# Tuning a nanobody against 7,8-dihydroneopterin aldolase

The target was bacterial 7,8-dihydroneopterin aldolase: MDRIELRGMSFQGRHGARPAEHEHAQEFKVDLDIEADLRPAGESDDLADTVDYTKARAAAREVIEGTSMNLLEGLAAAIAERVLSLPRVEAVSVRVAKRPASMQPIEAAAVRIRRTRA

The starting nanobody, numbered sequentially along its chain, was: QVQLVESGGGLVQAGGSLRLSCAASGFTFRIFNMGWYRQAPGKQRELVAAISYNGITKYADFVEGRFTISRGNAKNTVYLQMNSLSVEDTAVYYCATPIFLGDANDAGYWGQGTQVTVSS

Folding the sequences together gives this model.
């Protein structure tokens, strides 16, 4: 399946299983693979025939910045739901990562999921 | 499966009021922006009102002061209170999930619509 890739998005959010993680913002990294048929846009060269990735970025931003979740799985699932609602999206893979200060020697903790349009 | 089901439409005299409801299922309602759009015969579909996941509202210029959008996250429902209706408000009203609050053509999910008819 053709895909649109968004890599290295970074947003500040207050998420985690510990109460302290909800008291101060920390950085979350988000990557998306958006599966859609890109042949119409490749033939027409028309923005109306593709998936608007600025809307996918806005969805990820709203979830990270505007919600409060305990688990990275929750963040990833919410982002996936929002992106799947966009026109032409058939599936999405979401990676959400954070750099937890207390998890040495681990540099990052991440969740990657894939969801399809139901 | 995603469903948006509008209700509360009907026939009303000019100057009257209606309250539209949209029941949502198949997605996590509280993380979505919600909106009401309308389309009169022969016209383009247009935004009426939108409400963000965190409660920020936006109204089309023609609506300000007459309509109020609200949401009940516990009931997975968005509402549109319409007061001081005129014949120009006659249209099919659609519930939808806009990505940006002000974008008339930017919703992912759409309901089937409910007819509002305002008689003079």
């Amino acid at each position: 399946m053709d895909r649109i890739e968004l890599r290295g998005m970074s947003f500040q959010g207050r998420h985690g299983a510990r109460p302290a993680e909800h008291e101060h913002a920390q950085e979350f990294k988000v990557d998306l693979d958006i599966e859609a048929d890109l042949r119409p846009a490749g033939e027409s060269d028309d923005l109306a025939d593709t998936v608007d990735y600025t809307k996918a970025r806005a969805a990820a931003r709203e979830v990270i910045e505007g919600t409060s979740m305990n688990l990275l799985e929750g963040l990833a699932a919410a982002i996936a739901e929002r992106v799947l609602s966009l026109p032409r999206v058939e599936a999405v893979s979401v990676r959400v990562a954070k750099r937890p200060a207390s998890m040495q020697p681990i540099e990052a903790a991440a969740v990657r999921i894939r969801r399809t349009r139901a | 499966q995603v469903q948006l089901v509008e209700s509360g439409g009907g026939l009303v005299q000019a100057g009257g009021s209606l309250r539209l409801s949209c029941a949502a299922s198949g997605f996590t309602f509280r993380i979505f922006n919600m909106g009401w759009y309308r389309q009169a015969p022969g016209k383009q579909r247009e935004l009426v009102a939108a409400i963000s996941y965190n409660g920020i509202t936006k109204y089309a210029d023609f609506v300000e002061g007459r309509f109020t959008i609200s949401r009940g996250n516990a009931k997975n429902t968005v509402y549109l209170q319409m007061n001081s209706l005129s014949v120009e408000d006659t249209a099919v009203y659609y519930c939808a999930t806009p990505i940006f609050l002000g974008d008339a053509n930017d919703a992912g999910y759409w309901g089937q619509g409910t007819q509002v008819t305002v008689s003079s």

All structures and binding effects here were predicted by computer, not measured in a laboratory.

## 1. Tyr53 to Leu

The first candidate changed the binder's Tyr53, a CDR2 residue resting against the target's Glu62 and Gly66. According to the structural model, the swap to Leu increased binding, and this candidate became the incumbent, the design to beat.

Leu53 kept only the Glu62 contact, while the binder's Ile31 gained one with the target's Glu81. A smaller nonpolar side chain may have let the surfaces settle together better.

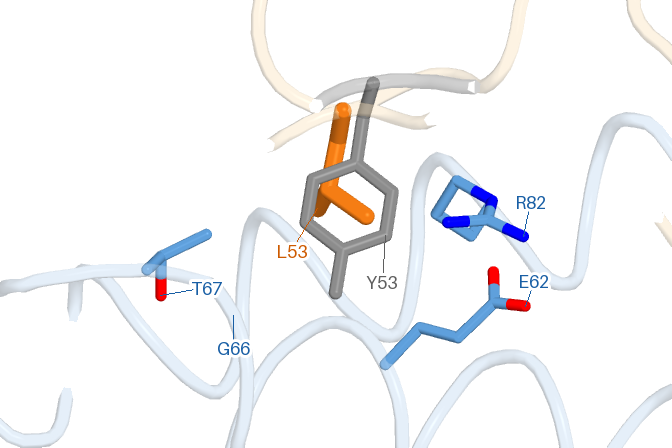
Tyr53 to Leu, with the old side chain in gray, the new one in orange, and target residues Glu62, Gly66, Thr67 and Arg82 in blue. These views use one predicted model apiece and draw its polar contacts as dashes; the discussion ignores those that don't recur across predictions.

## 2. Phe100 to Asp and Leu101 to Phe

In CDR3, Phe100 lay against the target's Lys55 and Ala58, while Leu101 had no lasting contact. Applied together, the swaps were predicted to benefit binding, and both were carried forward.

Asp100 kept that packing and formed salt bridges with the target's Lys55 and Arg61, despite sitting near acidic Glu62. The backbones of binder residues Phe101 and Ile99 gained hydrogen bonds to Glu62 and Arg82, respectively, and the binder's Asp103 replaced Asp106 as a partner for Lys55. An acid plausibly suited this basic patch, though neither swap could be credited alone.

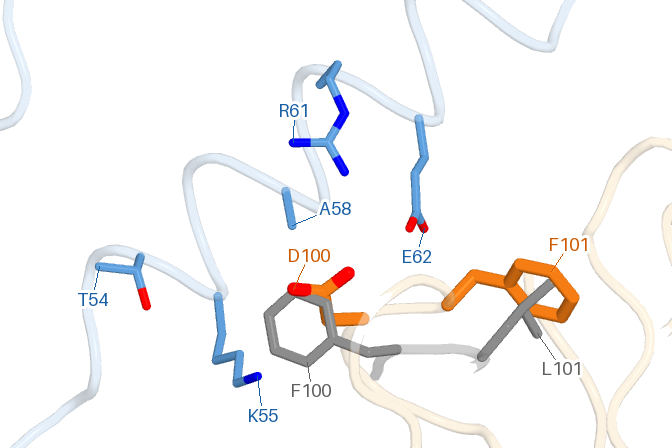
Phe100 to Asp and Leu101 to Phe, with target residues Thr54, Lys55, Ala58, Arg61 and Glu62.

## 3. Asp103 to Glu and Tyr109 to Leu

In CDR3, Asp103 paired with the target's Lys55, and Tyr109 touched its Ser85. The two swaps appeared to impair predicted binding, so the incumbent stayed.

Glu103 preserved the salt bridge, but Leu109 lost Ser85. The binder's Ile99 also lost its bond to Arg82, and Asp100 its contacts with Ala58 and Arg61. Either swap could have unsettled the loop.

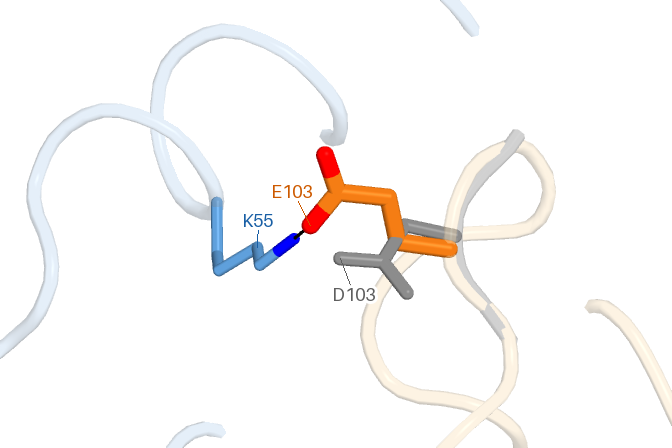
Asp103 to Glu, with the target's Lys55.

## 4. Phe27 to Arg

Phe27, in CDR1, only grazed the target's Glu81. Introduced here, Arg was a large setback for predicted binding and was dropped.

Arg27 found no stable partner. The binder's Thr28 traded its hydrogen bonds to Glu81 for simple packing, and Phe32 lost contact with that glutamate. The ring at 27 probably supported the loop's shape from within.

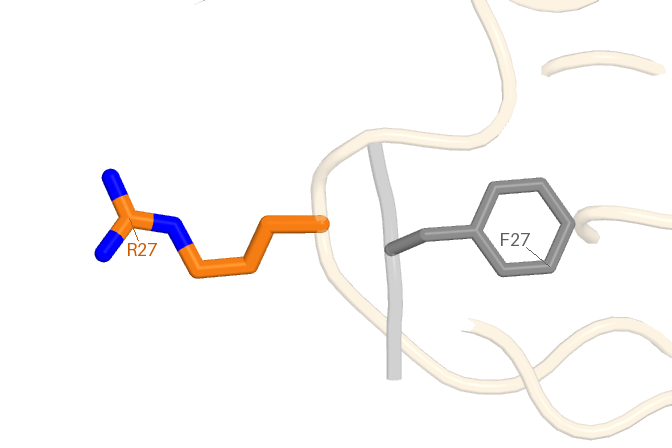
Phe27 to Arg, with the old binder laid onto the new pose and no target residue close enough to draw.

## 5. Ile31 to Trp

The binder was changed at CDR1's Ile31, which touched the target's Ala78 and Glu81 and made a backbone hydrogen bond to Arg82. What followed for modelled binding was no net effect, and Ile stayed.

Trp31 kept those contacts and reached the target's Met69 and Ala77, while the binder's Asp100 lost its salt bridge to Lys55. Covering more surface brought no evident advantage.

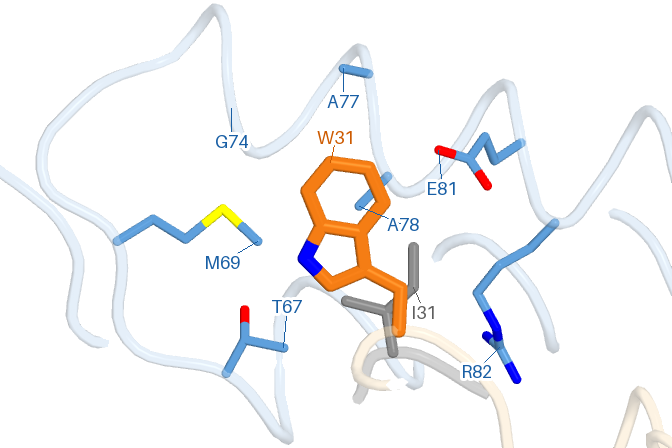
Ile31 to Trp, with target residues including Met69, Ala77, Ala78, Glu81 and Arg82.

## 6. Phe32 to Tyr and Asn33 to Asp

In CDR1, Phe32 sat against the target's Glu81, Arg82 and Ser85, and Asn33 hydrogen-bonded to its Glu62. According to the model, the swaps sharply decreased binding, and neither was kept.

Tyr32 retained the packing and added a hydrogen bond to Glu81, but Asp33 lost the bond to Glu62 and faced it with a like charge. Several CDR3 contacts also disappeared. Repulsion was a likely cause, although Tyr32 may have contributed.

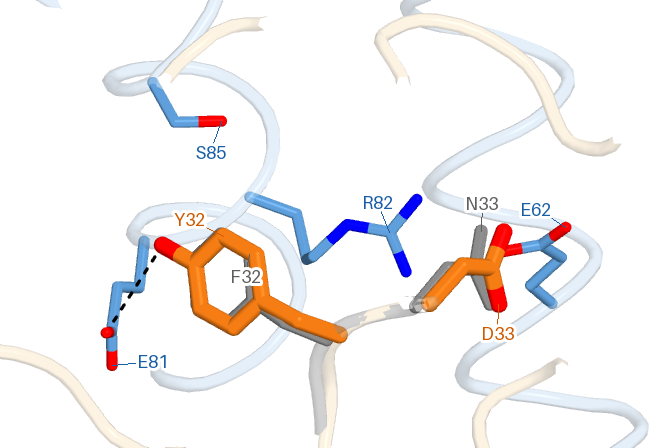
Phe32 to Tyr and Asn33 to Asp, with target residues Glu62, Glu81, Arg82 and Ser85.

## 7. Ile31 to Val

This candidate shortened the binder's Ile31, which leaned on the target's Ala78 and Glu81. The swap appeared to have little effect on predicted binding and was not adopted.

Val31 lost Glu81 but kept Ala78 and the backbone bond to Arg82. Ile, Trp and Val all shared those two contacts, which may explain the position's tolerance.

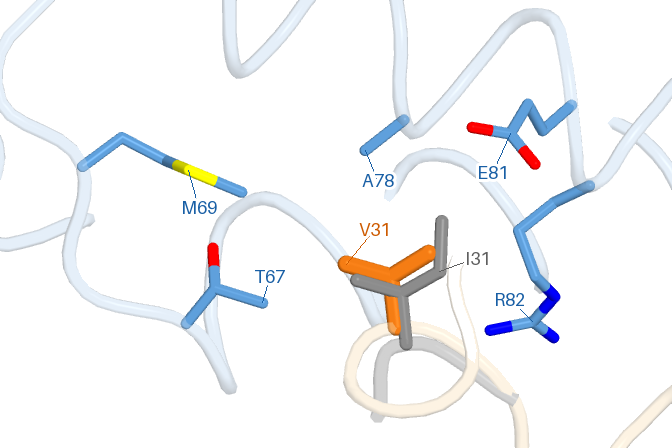
Ile31 to Val, with target residues Thr67, Met69, Ala78, Glu81 and Arg82.

## 8. Ile99 to Leu

Ile99, in CDR3, nestled against the target's Lys55 and Leu86, with a backbone hydrogen bond to Arg82. Introduced here, Leu was a predicted improvement for binding, giving a new incumbent.

Leu99 made the same contacts, and the binder's Asp100 actually lost its salt bridges, so the contacts did not explain the gain. Perhaps moving the side chain's branch point away from the backbone eased the loop's conformation.

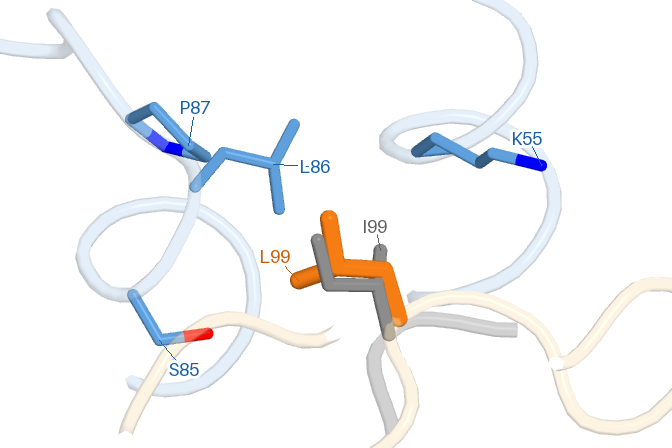
Ile99 to Leu, with target residues Lys55, Ser85, Leu86 and Pro87.

## 9. Asp100 to Glu

The binder was changed at Asp100, which now touched the target's Lys55 and Ala58 and lay near Glu62. The predicted result for binding was no net change, so Asp remained.

The longer Glu100 formed salt bridges to Lys55 and Arg61 and avoided Glu62, but the binder's Leu99 lost its backbone bond to Arg82. The gains and the loss may have cancelled.

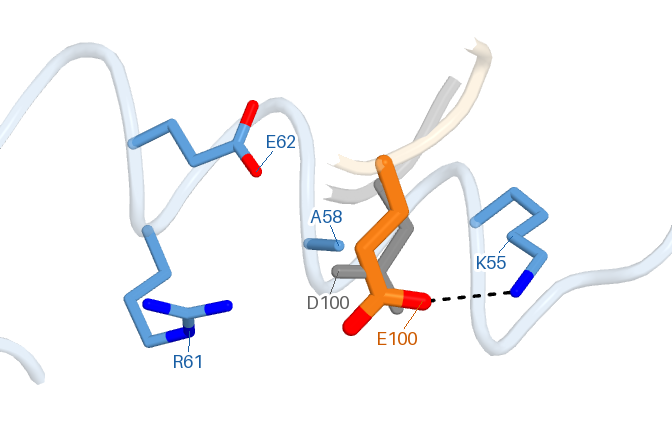
Asp100 to Glu, with target residues Lys55, Ala58, Arg61 and Glu62.

## 10. Leu53 to Asn

The binder's Leu53, resting on the target's Glu62, gave way to a polar residue of similar size. According to the model, this decreased binding, and the incumbent held.

Asn53 replaced the packing with a hydrogen bond to Glu62's backbone, and the binder's Asp100 regained its salt bridges. An amide must shed water to enter an interface, and the new bond may not have repaid that cost.

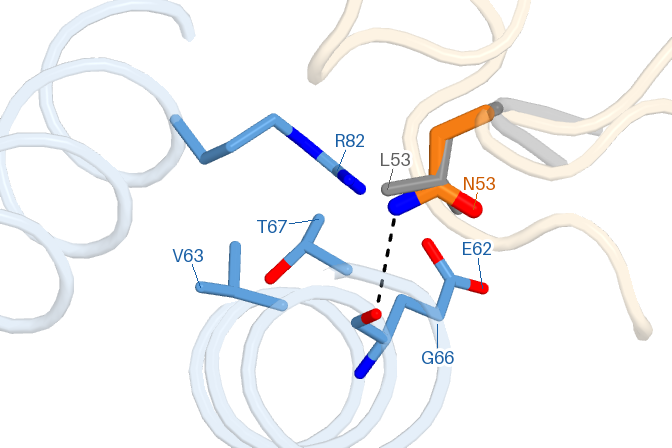
Leu53 to Asn, with target residues Glu62, Val63, Gly66, Thr67 and Arg82.

## 11. Met34 to Leu

Met34, in CDR1, made no consistent contact with the target. Applied to the incumbent, the swap to Leu was predicted to be neutral for binding and was left behind.

Leu34 did not engage the target either. One hydrophobic residue presumably stood in for another within the nanobody.

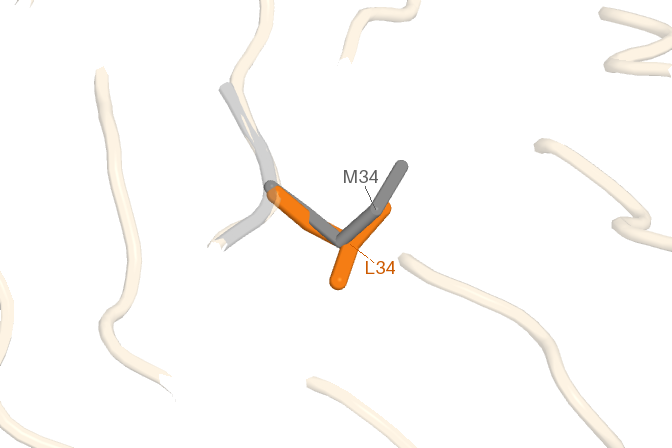
Met34 to Leu, with no target residue near enough to show.

## 12. Leu99 to Ala

This swap trimmed the binder's Leu99, which touched the target's Lys55 and Leu86. It appeared to leave predicted binding about the same, and Leu stayed.

Ala99 lost Leu86 but kept Lys55 and the backbone bond to Arg82, while the binder's Asp103 added a backbone bond to Lys55. Bulk at 99 seemed dispensable, consistent with Ile's shape having been the drawback.

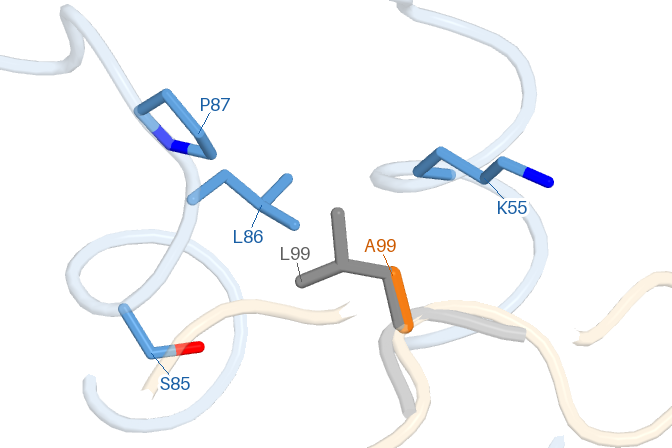
Leu99 to Ala, with target residues Lys55, Ser85, Leu86 and Pro87.

## 13. Ile56 to Ser

Ile56, in CDR2, had no regular partner on the target. Introduced here, Ser was a neutral change for computed binding and was not retained.

Ser56 also stayed out of the interface, which probably explained the result. The binder's Asp100 recovered its salt bridge to the target's Arg61 without evident benefit.

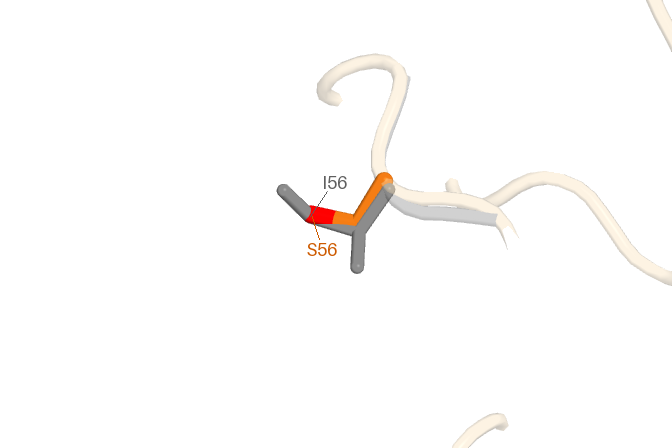
Ile56 to Ser, with no target residue close enough to draw.

## 14. Leu53 to Lys

The binder was changed by putting Lys where Leu53 met the target's Glu62. What followed was impaired binding in the model, so Leu remained.

Lys53 hydrogen-bonded to Glu62's backbone and touched the target's Gly66 and Thr67, but brought positive charge near its Arg82. That arginine also lost its bond to the binder's Leu99. Repulsion and the cost of burying a charge likely outweighed the added contacts.

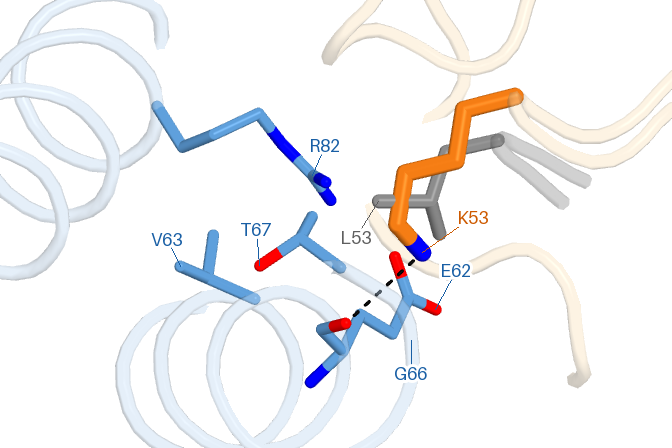
Leu53 to Lys, with target residues Glu62, Val63, Gly66, Thr67 and Arg82.

## 15. Asn54 to Val

Asn54, in CDR2, lay against the target's Gly66. According to the model, Val left binding essentially unaffected, and the incumbent stood.

Val54 touched the same glycine, suggesting that this contact did not depend on a polar side chain.

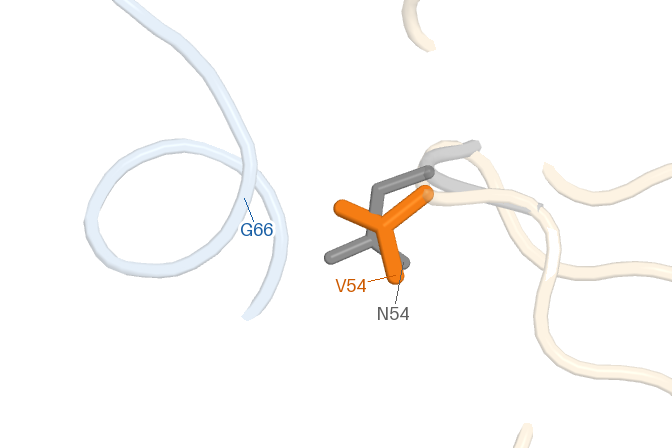
Asn54 to Val, with the target's Gly66.

## 16. Leu99 to Phe

This candidate enlarged the binder's Leu99, beside the target's Lys55 and Leu86. Applied here, Phe was predicted to be neutral for binding and was not taken up.

Phe99 kept Leu's contacts and reached the target's Pro87. Meanwhile, Lys55 lost contact with the binder's Asp100 and switched its salt bridge from Asp103 to Asp106. The loop seemed able to accommodate very different sizes at 99.

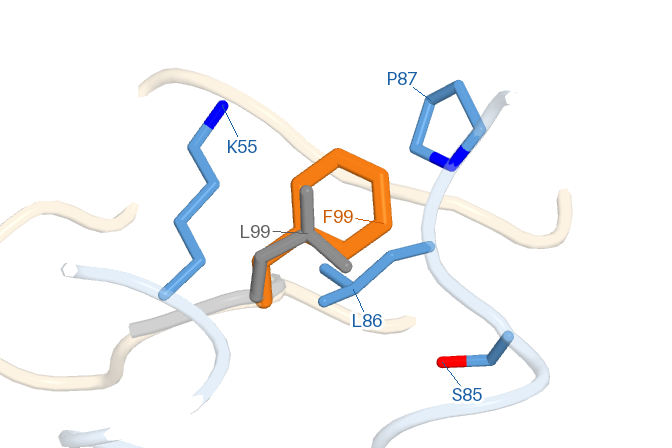
Leu99 to Phe, with target residues Lys55, Ser85, Leu86 and Pro87.

## 17. Phe27 to Tyr

The binder's Phe27, just brushing the target's Glu81, gained a hydroxyl group. The swap appeared to have no real effect on predicted binding, so Phe stayed.

Tyr27 made the same glancing contact, and the binder's Thr28 kept its hydrogen bonds. Set beside the Arg result, this supported a structural role for the ring.

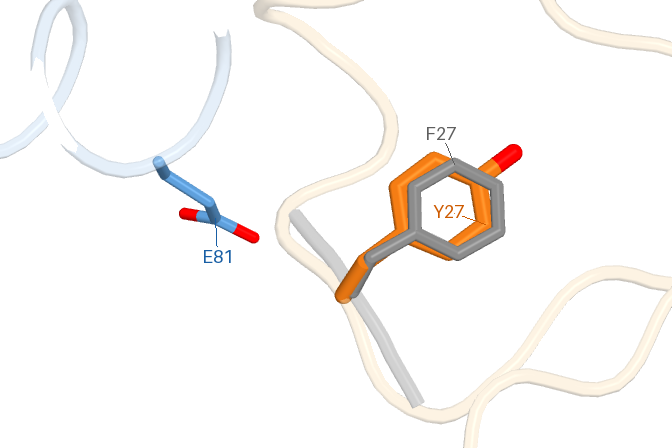
Phe27 to Tyr, with the target's Glu81.

## 18. Leu99 to Ile and Asp100 to Phe

Two CDR3 residues reverted to their starting identities: Leu99, which touched the target's Lys55 and Leu86, and Asp100, which touched its Lys55 and Ala58. Introduced together, the swaps were a large setback for predicted binding and were discarded.

Ile99 kept Leu's contacts, but Phe100 touched only Ala58, and Lys55 again switched from the binder's Asp103 to Asp106. Candidate 8 suggested that Ile accounted for part of the loss. Removing the acid from a basic patch probably added to it.

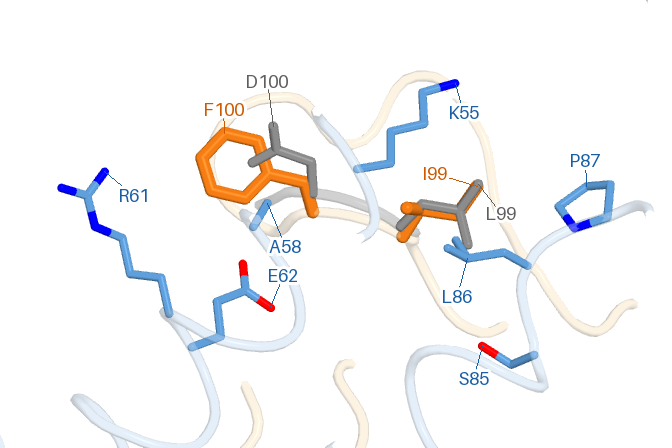
Leu99 to Ile and Asp100 to Phe, with target residues including Lys55, Ala58, Arg61, Glu62 and Leu86.

## What this target wants from a binder

The best design was candidate 8, carrying Tyr53 to Leu, Ile99 to Leu, Phe100 to Asp and Leu101 to Phe. It was predicted to bind far better than the starting nanobody, with a confidently modelled interface.

Its sequence was: QVQLVESGGGLVQAGGSLRLSCAASGFTFRIFNMGWYRQAPGKQRELVAAISLNGITKYADFVEGRFTISRGNAKNTVYLQMNSLSVEDTAVYYCATPLDFGDANDAGYWGQGTQVTVSS

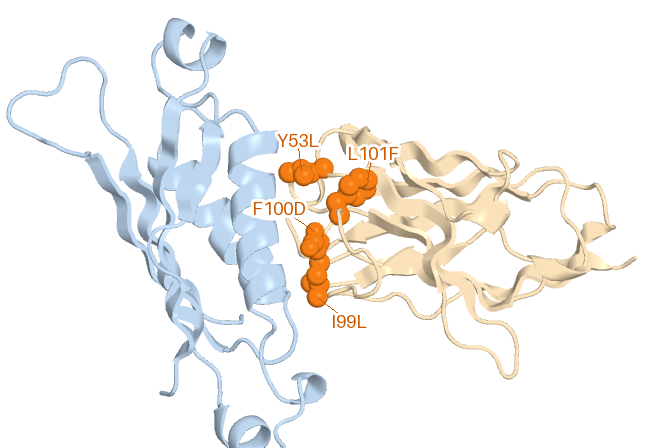
The final complex, with the target in pale blue, the binder in pale orange, and side chains that differ from the start as orange spheres.

In CDR1, the predictions favored Thr28 hydrogen-bonding to the target's Glu81, Phe32 lying across its Glu81, Arg82 and Ser85, and neutral Asn33 bonding to its Glu62. An aromatic residue at binder position 27 seemed to support this arrangement, while 31 accepted hydrophobic residues of varied size. In CDR2, nonpolar, medium-sized Leu53 did better against Glu62 than Tyr, Asn or Lys.

In CDR3, they favored Asp or Glu at 100, facing the target's Lys55 and Arg61, with Asp103 also pairing with Lys55 and Tyr109 resting on Ser85. Leu, Ala and Phe all served at 99, where beta-branched Ile did less well. The backbones of binder residues 99 and 101 bonded to the target's Arg82 and Glu62.

The predictions argued against Arg at 27 and polar or positive residues at 53. Less certainly, because those swaps came in pairs, they also disfavored an acid at 33, Phe at 100, and Glu103 combined with Leu109. Extra contacts alone were a poor guide: individual salt bridges came and went, and bigger side chains often touched more of the target without improving predicted binding.